# Fitting a minibinder to the strand edge of an ImmA/IrrE metallo-endopeptidase

An arginine stands just past a short strand on the target, an ImmA/IrrE family metallo-endopeptidase, offering a binder both hydrogen bonds and a positive charge. The starting minibinder curls a loop around this arginine and pairs its own third strand with the target's strand.

Target sequence: MTISIMGTCYDIHFVKEYPERLKGVGEYADGLFNRCNREIYILKNRDKDFTDEGRKRHMNCVLRHEIIHAYLEESGLSANSNMISAWAQNEEMVDWLAIQSPKIFATFQEVGCLD

Starting binder: GLEFARDVVELVADFPQFSATLFRDGDGNLMLRISFRNDQFDASPYIIVDKPGRTVDELIDLVLEHFAGFGEPAAEVVEAVERLARRYRNQ

Predicted structure:
């Protein structure tokens, strides 16, 4: 799946296992955001204790998390917040969310992970 | 297991490449998300803290395994979590 985030194309991969080049970093990760390659990986959940609906909701939660990374990266906010331990408490972050969240929610709706 | 998970979240704050978040998902599961960040990647495993039948020792082993899975960058945080875990294994 390919999506556009603030004018930049990102590829979303739903996988049973990571490609070999990523196994040293992503072996256990439910989600991986690769900013250099503009890629998102979602590891298909295999936990038998999830119902089919619970597994889908978990994977959607993970996908929303990775899409937010892409928005924070493309807006430049990620670089500014990397050095701040309580970034969610500053006015820049609040304003960013207020301005960008309609676009973020539209992306969640496009990929079908809003619920 | 909740107190150990909370201590992991607090401890990880001392390690700039790592973060941890404790939250309830839409099904009521208590989830621990561990995240690793470098210049290229953000990678996040998720652990169910309150899985039925899960002991604190099993949770400790899972947390250590997930940090160790990030390789050499995680060596210091693995050692710190091992020290933290001793408080819970000795009870």

The structures and all effects on binding come from computed predictions, not from measurements. Each candidate is made from the working design, the best one so far, and compared with it.

## The third strand and the loop beyond it

What does P45A, in the binder's third strand, do to the starting design?

Result: The candidate scores far above the start and becomes the working design. Proline rests against target A29, whereas alanine only grazes target Y28, A29 and D30. Binder H66 gains a hydrogen bond to target R46, the backbones of binder G71 and target G24 pair up, and binder K51 loses its salt bridge to target D47. Proline lacks a backbone NH and fits strands poorly, so the benefit probably comes from a more relaxed strand.

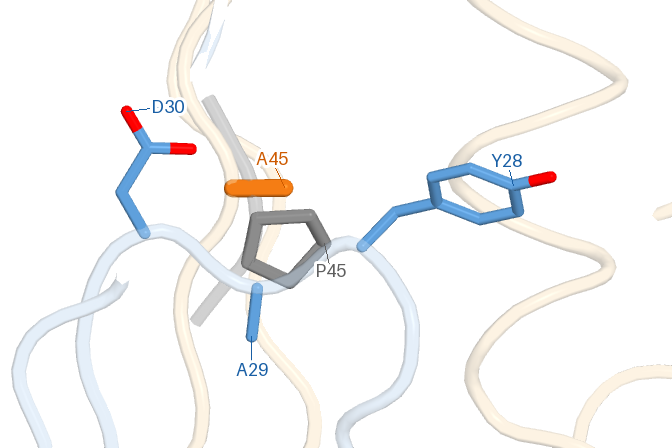
P45A beside target Y28, A29 and D30, with the old side chain gray, the new one orange and target residues blue. Dashes in these pictures mark polar contacts in a single prediction; a bond that most other predictions lack is treated as absent in the text.

How does K51P fare in the loop after that strand?

Result: It scores above the working design and is carried forward. Proline gives up the lysine's salt bridge to target D49 but still leans on that residue. Binder I48 now meets D49 too, and binder R54 pairs with target D47, while the new hydrogen bonds from binder H66 and G71 disappear. Proline may steady this loop in a useful shape.

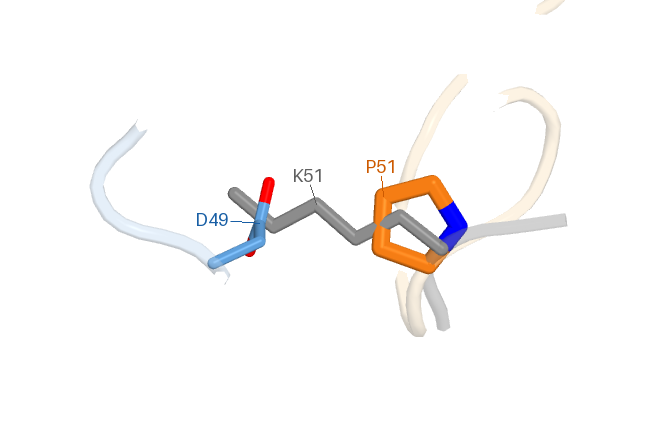
K51P next to target D49.

What follows when Y46D puts an acid in the third strand?

Result: This candidate falls far below the working design. Tyrosine lies against target D30, H58 and V62. Aspartate keeps the backbone hydrogen bonds to target D30 and N45 and adds a bond to H58, but it loses V62 and brings its negative charge near D30. Binder R33 also leaves target H65. Lost packing and repulsion are the likely costs.

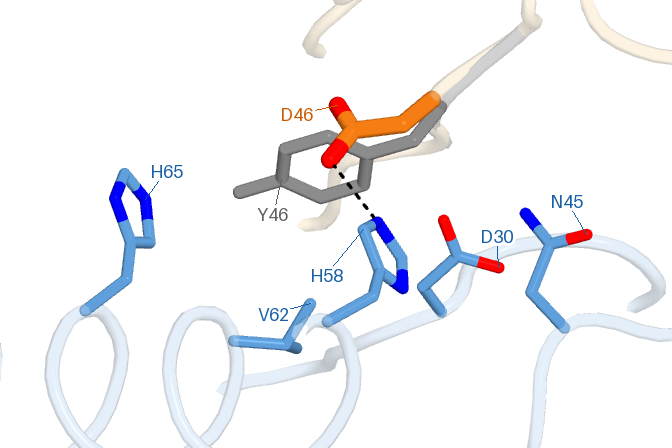
Y46D among target D30, N45, H58, V62 and H65.

Does F41L, at the start of the same strand, change the ranking?

Result: The two designs score about level, so F41 stays. Leucine retains the ring's contacts with target V25, L32 and N34 but no longer reaches L22. A somewhat smaller hydrophobic side chain seems to cover enough of this patch.

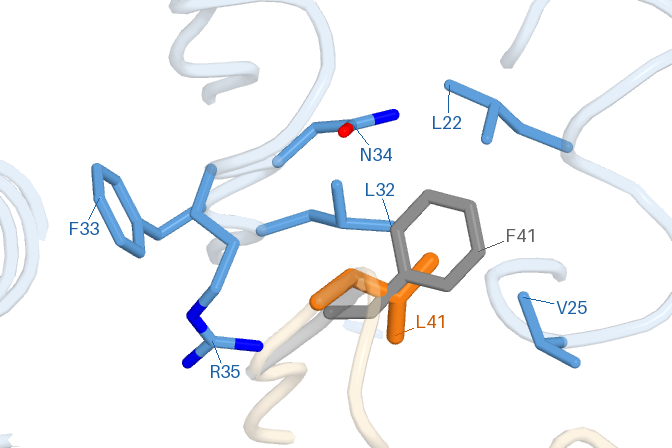
F41L with target L22, V25, L32 and N34.

Where does Y46N, with its neutral amide, land?

Result: It scores below the working design. Asparagine hydrogen-bonds to target D30 and touches H58, but the tyrosine's contact with target V62 and backbone bond to N45 are gone. Binder R54 also parts from target D47, and binder H66 from target Y28. A drop without any added charge suggests that the large ring itself matters.

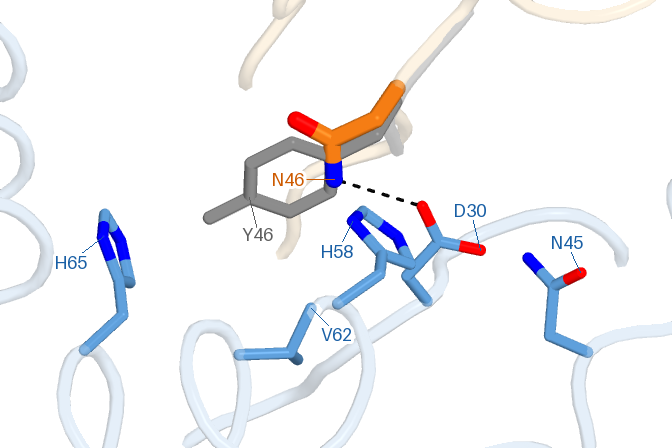
Y46N among target D30, N45, H58 and V62.

## Around the target's arginine and the strand's flanks

What is the combined effect of R37G + N38D + D42T, spanning the turn from the second strand into the third?

Result: The candidate scores on a par with the working design and is set aside. Glycine removes a positive charge near target R35, and binder D38 keeps the backbone bond to that arginine. Binder T42 trades a salt bridge to R35 for a hydrogen bond while staying paired with target F33. Elsewhere, binder D39 loses its bond to R35, binder R33 moves from target H65 to E91 and D95, and binder F23 meets target I99. Gains and losses may cancel, but the mutations cannot be judged separately.

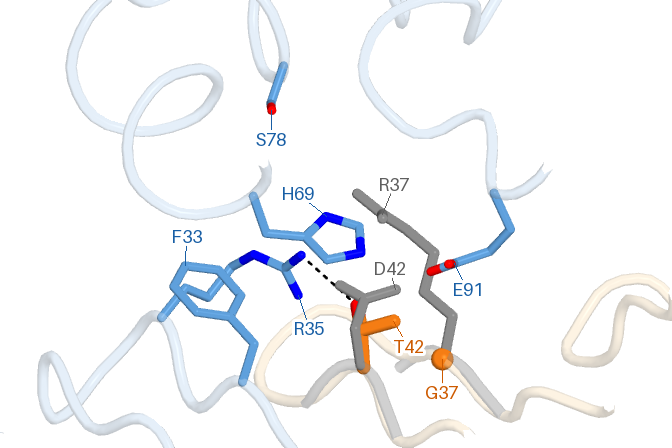
R37G + D42T with target F33, R35, H69, S78 and E91.

How does H66M, in the binder's second helix, compare?

Result: It scores about the same, and histidine remains. Both side chains lie against target Y28, which suggests that a flexible nonpolar chain serves as well as a ring here. Binder D27 also settles against target R57, with no evident benefit.

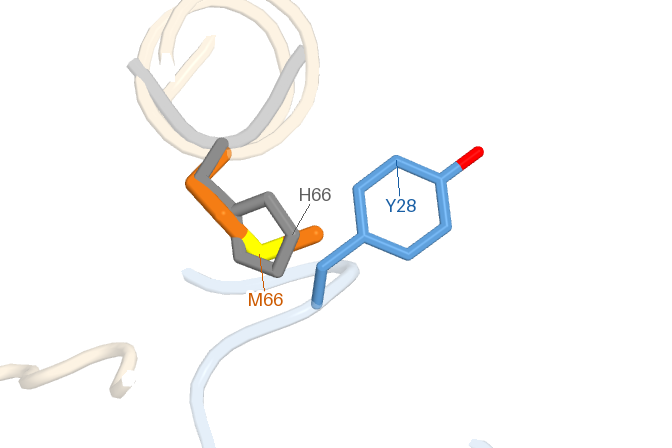
H66M beside target Y28.

What happens with Q40R, in the loop leading into the third strand?

Result: Neither design scores clearly above the other, so Q40 is retained. Arginine loses the glutamine's hydrogen bond and packing with target N34, yet preserves the backbone pairing with target R35 and the contact with C36. The backbone may do most of the work at this position.

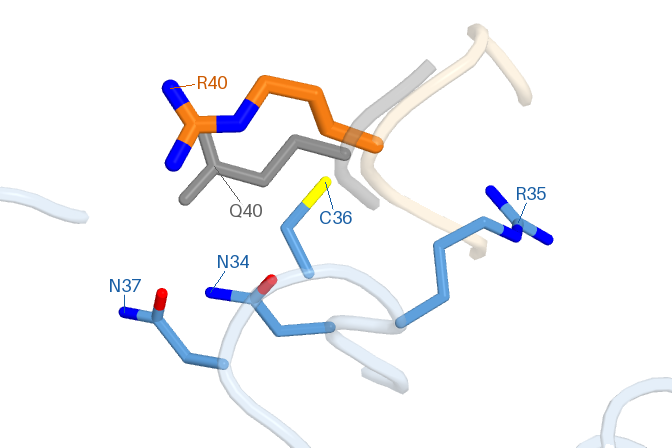
Q40R near target N34, R35, C36 and N37.

Does M31L, in the second strand, make a difference?

Result: The candidate scores roughly even and is not adopted. Methionine and leucine both merely brush target F50 and H58, so there is probably little packing at stake. Binder R54 loses its salt bridge to target D47 without an apparent penalty.

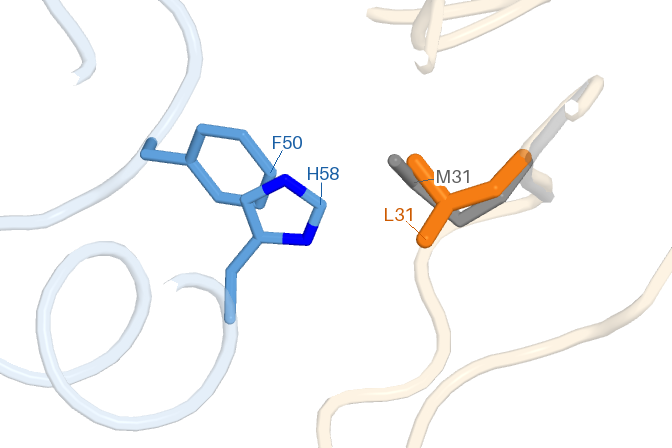
M31L near target F50 and H58.

What comes of A43Q, a longer, polar side chain in the third strand?

Result: The score drops below that of the working design. Glutamine keeps the alanine's contact with target L32 and reaches target V25, bonding to its backbone, while binder S44 gains a hydrogen bond to target H65. However, binder F36 loses target V25, binder R33 loses H65, and the salt bridge from binder R54 to target D47 breaks. Glutamine may be too long or too polar to share this hydrophobic patch comfortably.

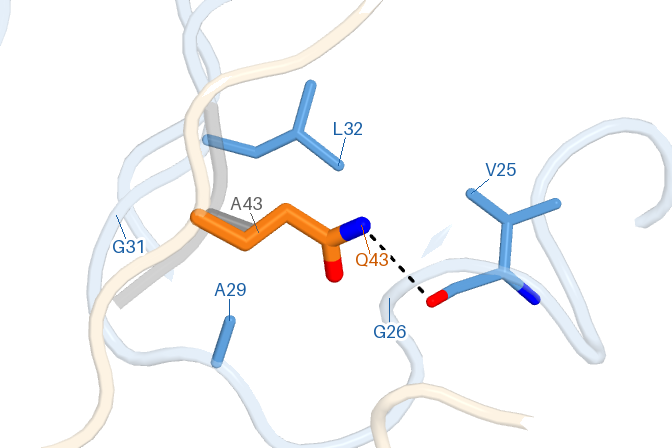
A43Q with target V25, G26, A29, G31 and L32.

## Charged side chains at the rim

How does R54H, in the loop after the third strand, affect the design?

Result: It scores level with the working design, which keeps R54. The arginine's salt bridges to target D47 and D49 give way to a faint contact with D49. Such charge pairs may be worth little here, as is common when water competes for them.

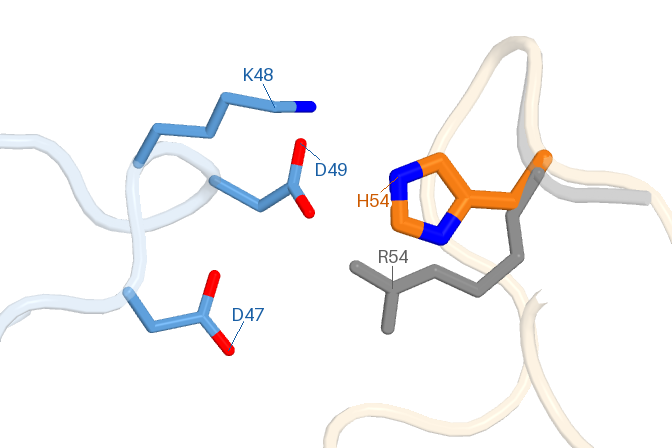
R54H beside target D47, K48 and D49.

What about R33K, which exchanges one positive side chain for another in the second strand?

Result: The score is essentially unchanged, and R33 stays. Arginine rests on target H65, while lysine hardly reaches it. That contact therefore looks dispensable, and its loss is unlikely to explain the drops seen with Y46D and A43Q.

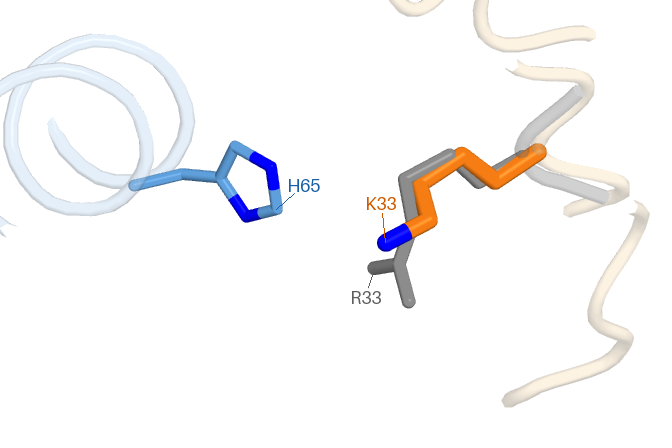
R33K next to target H65.

## The central strand and the target's helix

Where does G26E + A43V + H66R place, with changes in a loop, the third strand and the second helix?

Result: This candidate scores above the working design and replaces it. Binder E26 just reaches target R57, where glycine had no lasting contact. Binder V43 sits on target L32 and binder R66 on target Y28, as their predecessors did. Binder Q40 adds a backbone hydrogen bond to target R35, and binder R33 leaves target H65. Valine's preference for strands could help, but these modest contact changes do not explain the gain, and no single mutation can claim it.

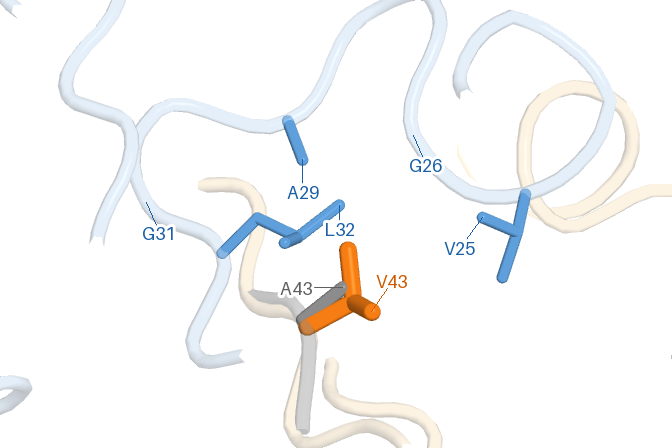
A43V with target V25, G26, A29, G31 and L32.

What does Y46H, with a smaller aromatic ring, produce?

Result: It comes in below the working design. Histidine touches target D30 and H58 and hydrogen-bonds to D30, but lacks the tyrosine's contact with target V62 and its backbone bonds to D30 and N45. Binder R37 gains a hydrogen bond to target S78. Aromatic character alone seems insufficient without the tyrosine's reach.

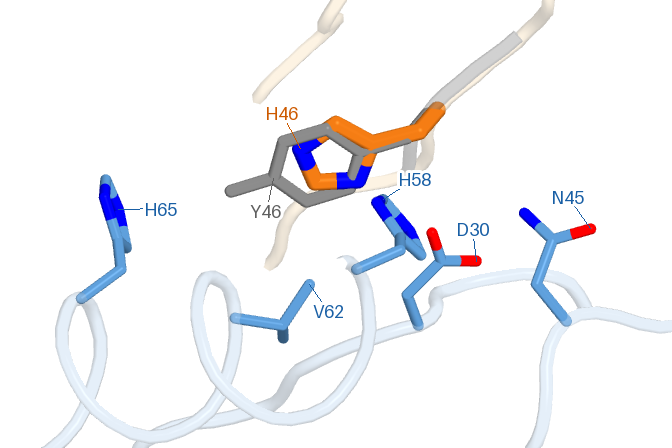
Y46H among target D30, N45, H58 and V62.

How does F41T + S44L + Y46T, all in the third strand, perform?

Result: The combination scores far below the working design. Binder T41 retains target N34 but loses L22, V25 and L32. Binder T46 bonds to target D30 and touches H58 but loses V62 and N45. Binder L44 keeps its backbone pairing and adds contacts with target V62 and H65. Binder E26 gains a salt bridge to target R57, while binder Q40 loses some hydrogen bonding to target N34 and R35. Removing both aromatic rings plausibly outweighs the additions, though each mutation's share is unknown.

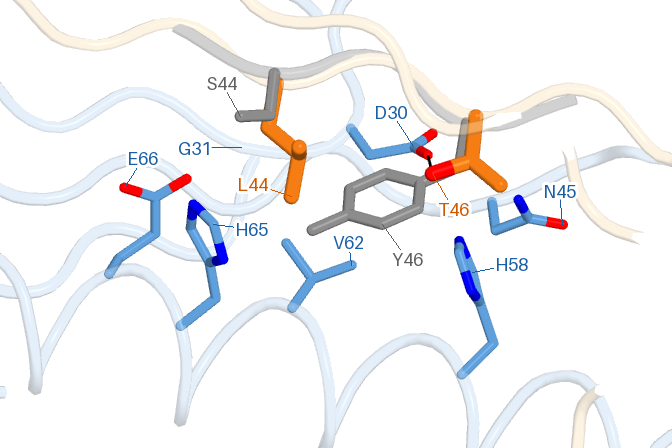
S44L + Y46T with target D30, G31, N45, H58, V62 and H65.

What is the effect of D27E, which lengthens an acidic loop residue?

Result: It scores alongside the working design and is not kept. Glutamate exchanges the aspartate's salt bridge to target R57 for packing and hydrogen bonds with target T51 and the backbone of G54. Binder E26 takes over the pairing with R57, which may explain the even outcome.

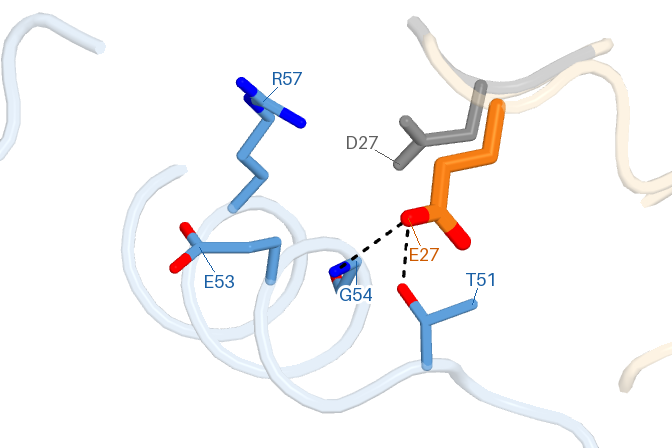
D27E near target T51, E53, G54 and R57.

## The whole interface

The best design carries G26E + A43V + P45A + K51P + H66R. It scores far above the start, and its interface is predicted with confidence.

Final binder: GLEFARDVVELVADFPQFSATLFRDEDGNLMLRISFRNDQFDVSAYIIVDPPGRTVDELIDLVLERFAGFGEPAAEVVEAVERLARRYRNQ

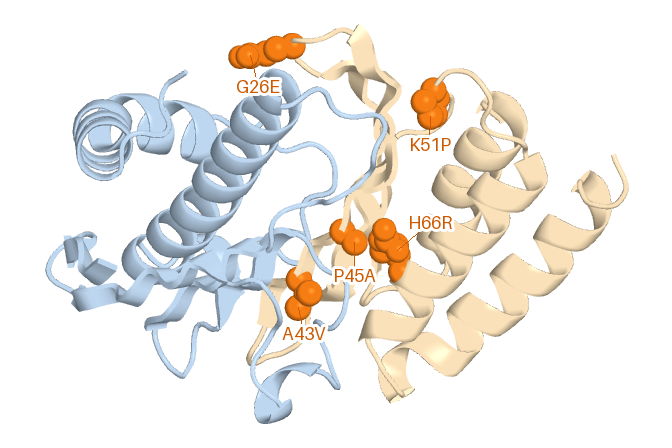
The final complex, with the target pale blue, the binder pale orange and side chains that differ from the start as orange spheres.

The predictions favor a binder strand that pairs with the target's strand edge, using the backbones of binder positions 40, 42 and 44 to meet target R35, F33, G31 and D30. Alanine is strongly preferred to proline at binder position 45, whereas proline is preferred to lysine in the loop at 51.

Among the binder's side chains, the clearest predicted need is tyrosine at 46, spanning target D30, H58 and V62. Position 41 accepts phenylalanine or leucine against target V25 and L32, and position 43 suits a compact nonpolar residue such as alanine or valine. Binder positions 27, 31, 33, 40, 54 and 66 tolerate the single substitutions tried, even some that remove salt bridges. For predicted binding, the things to avoid are proline at 45, a long polar side chain at 43, and a smaller polar residue at 46, especially an acid beside target D30.